# Side-chain swaps in a nanobody modelled against Neisseria RodA

The target was the rod shape-determining protein RodA from Neisseria.

Target sequence: MKITENHIDEATSFFSSSQGILHIGEQTYSEPICWQDGKVSIIPQTTIEELNEQIFISAIETAENRPEVIIIGTGAKQKFLHPKIAAALSAYGIGFECMNTASACRTLVLLQGEGRNTWAWLWP

Starting nanobody, numbered sequentially along the chain: QVQLVESGGGLVQAGGSLRLSCTASGRTFSLLTMAWFRQAPGKEREFLATVLWSDGTTYYMDSVKGRFTISRDKGKNTVYLQMDSLKPEDTAVYYCTARFRDDPSKKYWGQGTQVTVSS

All structures and effects on binding came from computation, not from measurement.

(1) Engineered into CDR2 of the starting design, the Leu52 to Ser swap loosened predicted binding. Leu52 had made no steady contact with the target, yet the serine variant could not be placed on it with confidence. The contacts did not explain the loss, and the starting design remained the incumbent.

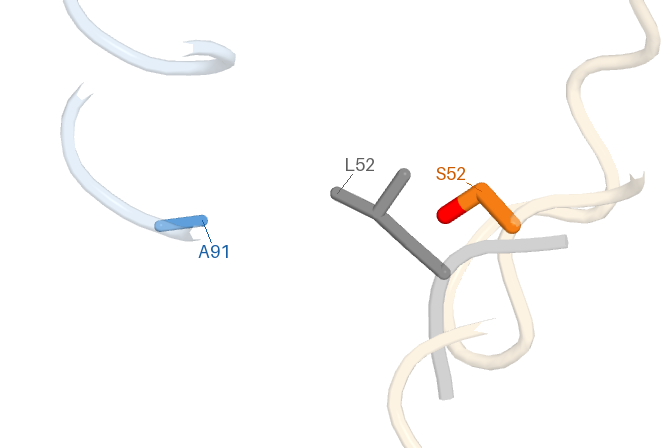
Leu52 to Ser near target Ala91, with the old side chain in gray, the new one in orange and the target in blue. Dashes in these pictures mark polar contacts in a single prediction; the text goes by what most predictions agree on, which may be fewer bonds.

(2) For Leu52 to Ile, the predicted outcome was a gain of affinity. Unlike leucine, isoleucine rested against Ala91 and Tyr92 in a target helix. Elsewhere, binder Thr50 gained a hydrogen bond to target Tyr92, and framework residues Phe47 and Met61 met target Ile57 and Ser58, respectively. Binder Tyr59 lost target Gln54, and binder Pro104 lost target Tyr92. Branching closer to the backbone may have placed the same nonpolar bulk more usefully against the helix. The swap was carried forward.

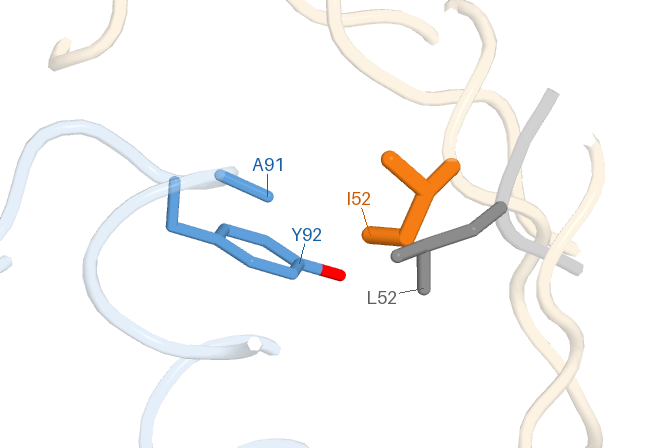
Leu52 to Ile, with target Ala91 and Tyr92.

(3) With Leu31 swapped to Ile in CDR1, modelled binding was diminished. Neither side chain touched the target consistently, so the contacts offered no explanation. The exchange that had helped at position 52 did not transfer to this site, and Leu31 was kept.

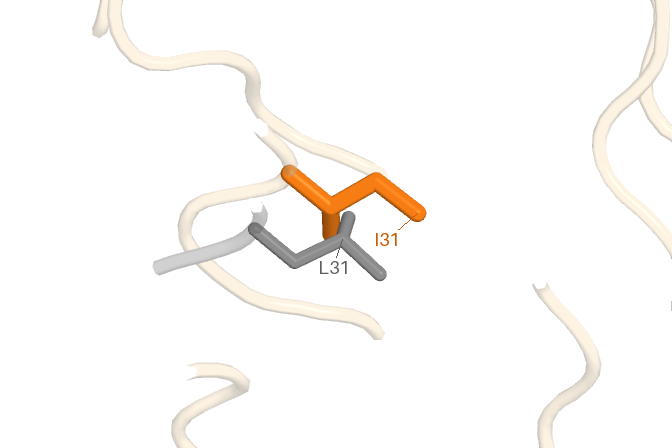
Leu31 to Ile, with no target residue near enough to be drawn.

(4) The Tyr59 to His variant appeared, in the prediction, to bind far less strongly than the incumbent. This CDR2 tyrosine had lain against target Glu53, Ile57 and Ala88. Histidine kept the first two and exchanged Ala88 for Gln54, while the hydrogen bond from binder Thr50 to target Tyr92 disappeared. The smaller, more polar ring may have seated CDR2 less well on this helical surface. The swap was dropped.

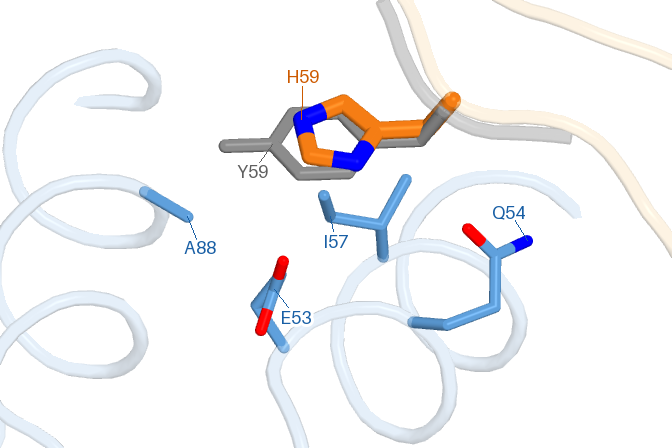
Tyr59 to His, with target Glu53, Gln54, Ile57 and Ala88.

(5) A variant combining Leu32 to Ser in CDR1 with Ser105 to Ala in CDR3 was compared with the incumbent, and its computed binding was judged better. Leu32 had leaned on target Tyr92, whereas the serine formed a hydrogen bond to the backbone of target Ala91. Position 105 touched target Arg66 before and after. Binder Tyr59 gained a hydrogen bond to target Glu53 and contact with Gln54, and binder Pro104 returned to target Tyr92, although binder Lys107 lost its hydrogen bond to the backbone of target Glu61. The new bond from Ser32 was a plausible contributor, but neither swap was tested alone. Both were carried forward.

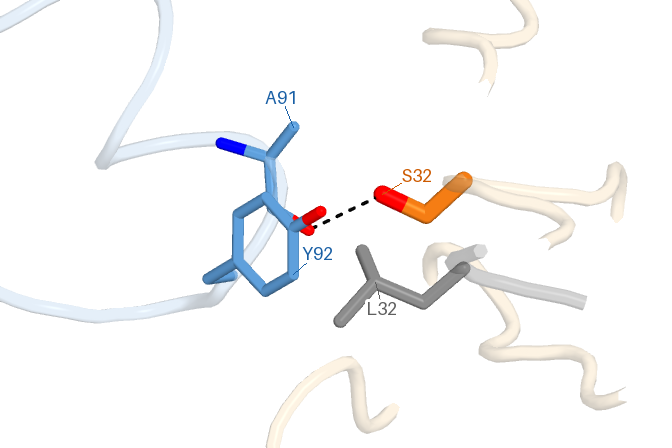
Leu32 to Ser, with target Ala91 and Tyr92.

(6) Introduced into CDR3 of the incumbent, Lys107 to Trp greatly loosened predicted binding. The lysine had formed a salt bridge with target Glu61, and the tryptophan variant yielded no reliable binding arrangement. A bulky, neutral indole cannot replace that charge pair, which probably contributed to the loss. Lys107 stayed.

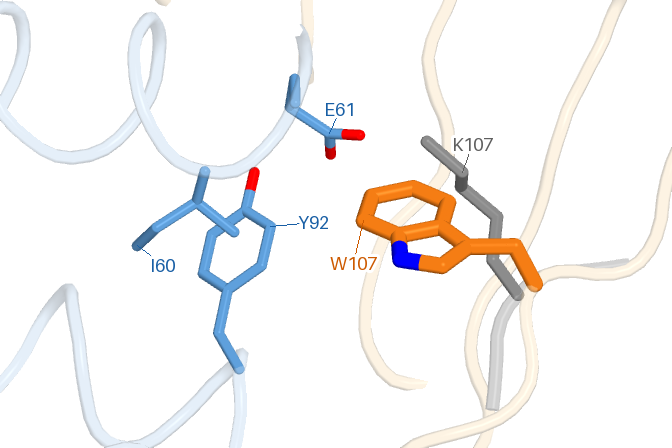
Lys107 to Trp, with the variant laid onto the earlier design's pose beside target Ile60, Glu61 and Tyr92.

(7) For Thr33 to Trp in CDR1, the predicted outcome was a large loss of affinity. Threonine had fitted against target Ala91 and Tyr92, but with tryptophan the position of the nanobody became uncertain. The space beside this helix was probably too tight for a fused double ring, and the swap was discarded.

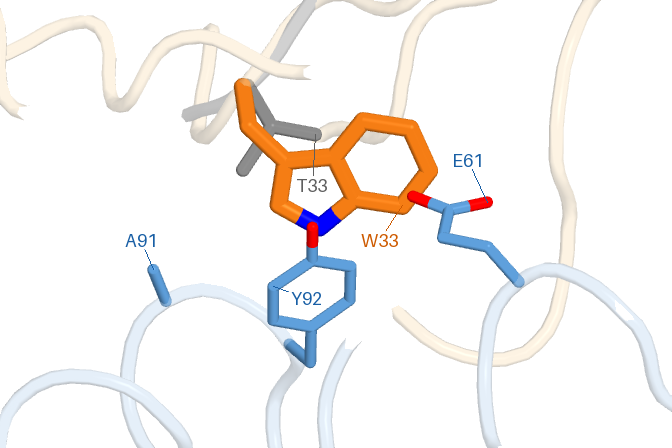
Thr33 to Trp, with the variant superposed on the earlier design's pose beside target Glu61, Ala91 and Tyr92.

(8) In the double mutant carrying Tyr59 to Trp and Ala105 to Asp, modelled binding was sharply diminished. Tryptophan touched target Glu53, Ile57 and Ala88, but lacked the tyrosine's hydrogen bond to Glu53 and its contact with Gln54. Aspartate stayed against target Arg66 and added a salt bridge to it. Binder Lys107 regained its bond to the backbone of target Glu61, while binder Pro104 came away from target Tyr92 and Gly93. The loss could not be assigned to either swap, but a new salt bridge had evidently not ensured a gain. Neither was kept.

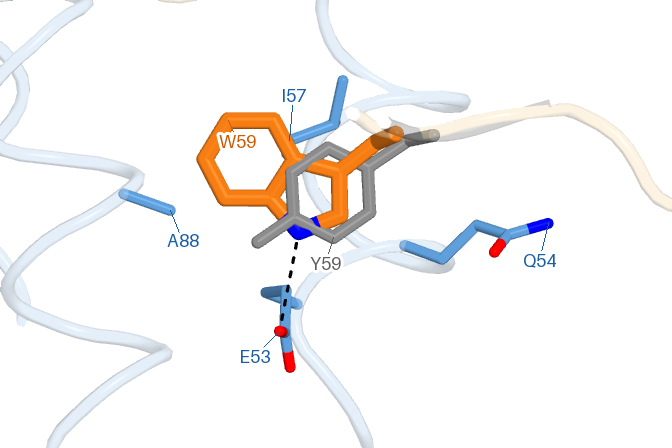
Tyr59 to Trp, with target Glu53, Gln54, Ile57 and Ala88.

(9) The Arg99 to Gly variant was predicted to bind far less strongly than the incumbent. This CDR3 arginine had paired with target Glu61 in a salt bridge and lain against Tyr92, despite the nearby positive charge of target Arg66. Glycine only grazed Arg66. Binder Thr50 and Lys107 gained hydrogen bonds to target Glu61, but Lys107 also came close to the like charge of Arg66. Binder Tyr59 lost its hydrogen bond to target Glu53, and binder Pro104 and Ala105 left target Tyr92 and Arg66, respectively. The arginine's charge and reach seemed to outweigh any repulsion it incurred, and it was retained.

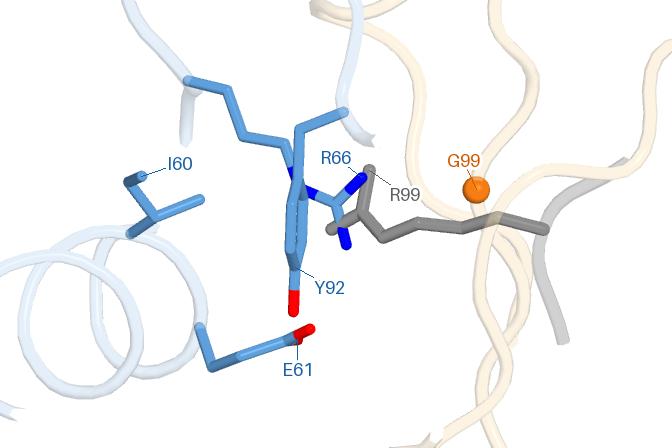
Arg99 to Gly, with target Ile60, Glu61, Arg66 and Tyr92.

(10) Set against the incumbent, the Pro104 to Ser variant was judged worse in computed binding. The CDR3 proline had rested on target Tyr92 and Gly93, where a helix gives way to a loop. Serine still touched Tyr92, formed hydrogen bonds to the backbone of both residues, and bonded to target Arg66 through its own backbone. These bonds may not have repaid the reduced packing and the cost of taking polar groups out of water. Pro104 was kept.

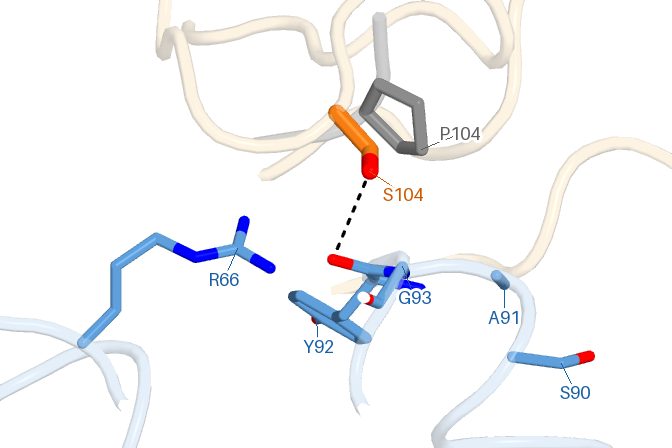
Pro104 to Ser, with target Arg66, Ser90, Ala91, Tyr92 and Gly93.

(11) Built into CDR1 of the incumbent, Ala35 to Arg severely weakened predicted binding. Alanine had made only marginal contact with target Glu61. Although arginine could in principle pair with that carboxylate, no dependable complex emerged for the variant. The long side chain may have lacked room near a glutamate already engaged by binder Arg99 and Lys107. The incumbent stood.

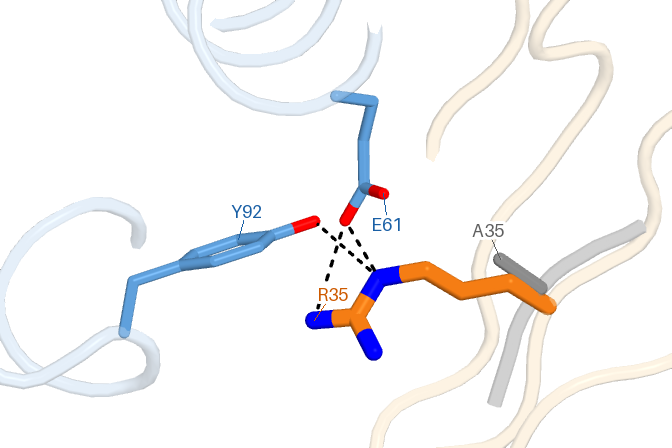
Ala35 to Arg, with target Glu61 and Tyr92.

(12) For Arg99 to Pro together with Pro104 to Gly, the predicted outcome was a large loss of affinity. Neither new residue held a contact with the target, so the salt bridge from position 99 to target Glu61 was gone, as was the pair's packing around target Tyr92 and Gly93. The nanobody shifted on the target. Binder Tyr59 lost its bond to target Glu53 and its contact with Gln54, and binder Ala105 left target Arg66. Step 9 suggested that removing the arginine could account for much of this, although altered CDR3 flexibility may also have mattered. Both swaps were dropped.

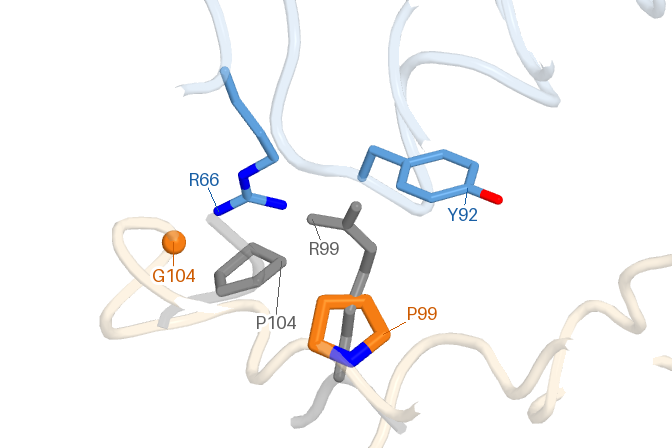
Pro104 to Gly and Arg99 to Pro, with the old binder laid onto the new pose beside target Arg66 and Tyr92.

(13) With Pro104 swapped to Arg, modelled binding was essentially preserved. Arginine kept the proline's contacts with target Tyr92 and Gly93, extended to Ala91 and formed a hydrogen bond to the backbone of target Ser90. Its long aliphatic stem may have supplied packing that serine could not. The added contacts brought no clear advantage, and the incumbent was unchanged.

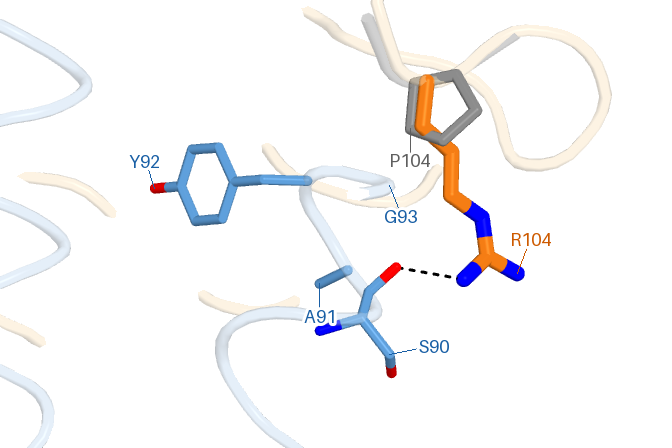
Pro104 to Arg, with target Ser90, Ala91, Tyr92 and Gly93.

(14) The variant with Ile52 to Val and Tyr59 to Ser seemed, as modelled, to bind less strongly than the incumbent. Valine touched target Ala91 as isoleucine had. Serine retained target Gln54 and Ile57 but gave up both packing and hydrogen bonding with Glu53. Binder Thr50 now reached target Ile57, and binder Thr57 reached target Glu53 and Lys84. Trimming two CDR2 side chains may have removed too much nonpolar surface, although their effects could not be separated. Neither swap was carried forward.

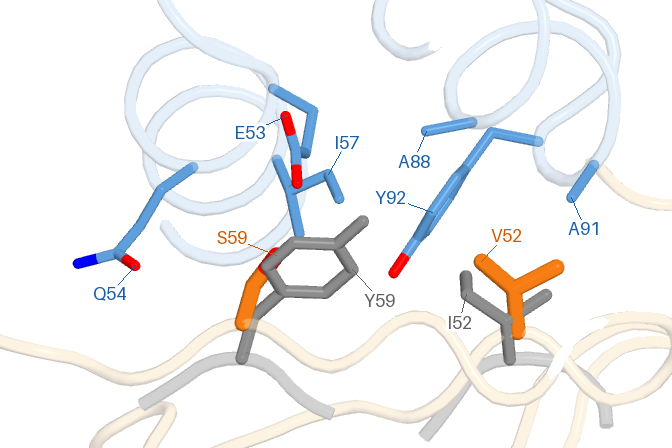
Tyr59 to Ser and Ile52 to Val, with target Glu53, Gln54, Ile57, Ala88, Ala91 and Tyr92.

(15) The Lys107 to His variant was assessed against the incumbent, and its predicted binding was judged far worse. The lysine's salt bridge partner had been target Glu61, and without the lysine the nanobody again had no trustworthy placement. Histidine is shorter and mostly uncharged at neutral pH. Together with step 6, this suggested a need for positive charge on a long, flexible side chain. Lys107 remained.

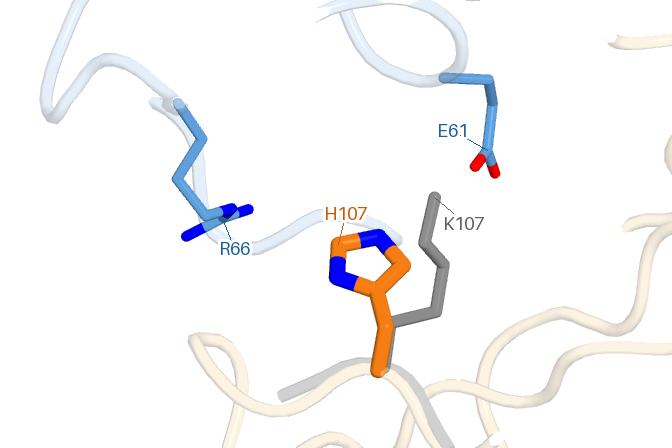
Lys107 to His, with the variant laid onto the earlier design's pose beside target Glu61 and Arg66.

(16) Engineered into the incumbent, Tyr59 to Val tightened predicted binding. Valine stayed against target Gln54 and Ile57 but lost the tyrosine's contact and hydrogen bond with Glu53, and the backbone of binder Tyr60 no longer bonded to target Gln54. In exchange, binder Thr57 settled against target Glu53 and Lys84, forming a hydrogen bond to the latter. A compact, branched side chain may have let CDR2 approach more closely while still covering the nonpolar target Ile57. This variant became the incumbent.

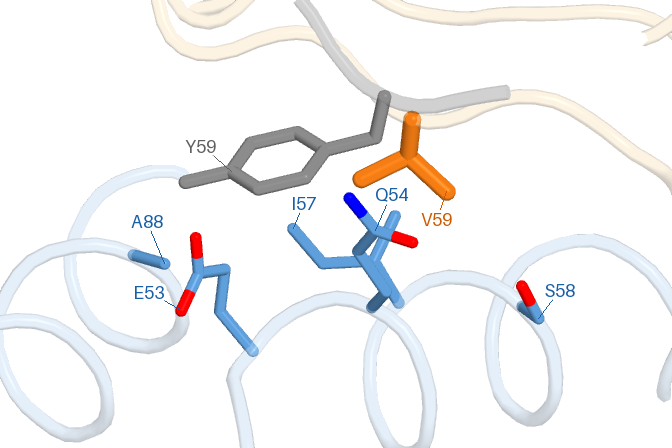
Tyr59 to Val, with target Glu53, Gln54, Ile57, Ser58 and Ala88.

(17) For Pro104 to Leu, the predicted outcome was no appreciable change in affinity. Leucine covered target Tyr92 and Gly93 as proline had, added Ala91, and bonded to target Arg66 through its backbone. As in step 13, the site appeared to accept a larger side chain that maintained the packing, without rewarding it. Proline was retained.

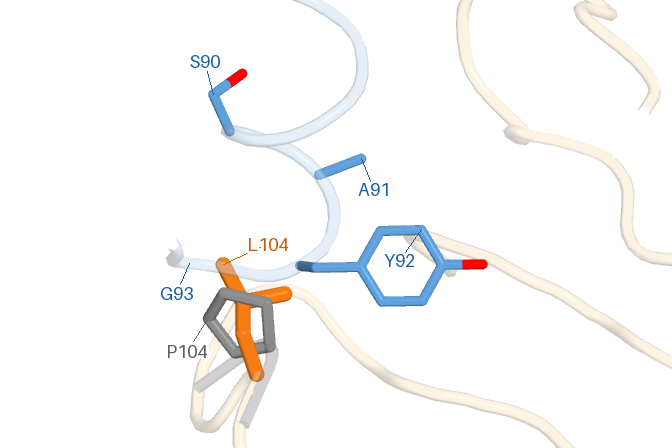
Pro104 to Leu, with target Ser90, Ala91, Tyr92 and Gly93.

(18) In the Val59 to Thr mutant, computed binding was about the same as the incumbent's. Threonine kept the valine's contacts with target Gln54 and Ile57 and added a hydrogen bond to Gln54. The two side chains are nearly identical in shape, which suggested that their small, branched form mattered more than the hydroxyl. Val59 stayed.

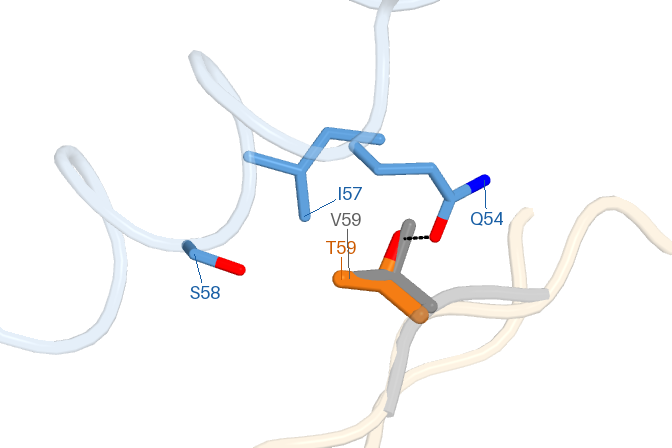
Val59 to Thr, with target Gln54, Ile57 and Ser58.

The best design overall came from step 16 and carried Leu32 to Ser, Leu52 to Ile, Tyr59 to Val and Ser105 to Ala. It was predicted to bind far better than the starting nanobody, and its interface was modelled with confidence.

Final sequence: QVQLVESGGGLVQAGGSLRLSCTASGRTFSLSTMAWFRQAPGKEREFLATVIWSDGTTVYMDSVKGRFTISRDKGKNTVYLQMDSLKPEDTAVYYCTARFRDDPAKKYWGQGTQVTVSS

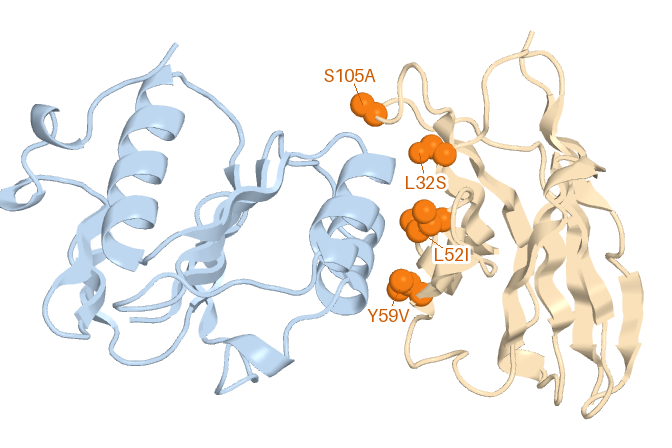
The whole final complex, with the target in pale blue, the binder in pale orange and the side chains that differ from the start as orange spheres.

The predictions favored a binder that met target Glu61 with two long, positive side chains, Arg99 and Lys107. Around target Ala91, Tyr92 and Gly93, they favored a close fit from binder Thr33, a hydrogen bond from Thr50, and proline, leucine or arginine at 104. Isoleucine was preferred to leucine or serine at binder position 52, although it was not among the final design's steady contacts. Binder Ser32, bonded to the target backbone, and Ala105, against target Arg66, were supported only as a pair.

At target Gln54 and Ile57, the predictions favored a small, branched valine or threonine at binder position 59, with binder Thr57 reaching target Glu53 and Lys84. Framework residues Phe47 and Met61 completed the interface around target Thr62 but were never varied. The predictions disfavored removing either positive charge, placing bulky residues at binder positions 33 or 35, or using histidine at 59, isoleucine at 31 or serine at 104. Added hydrogen bonds or salt bridges did not by themselves ensure better predicted binding.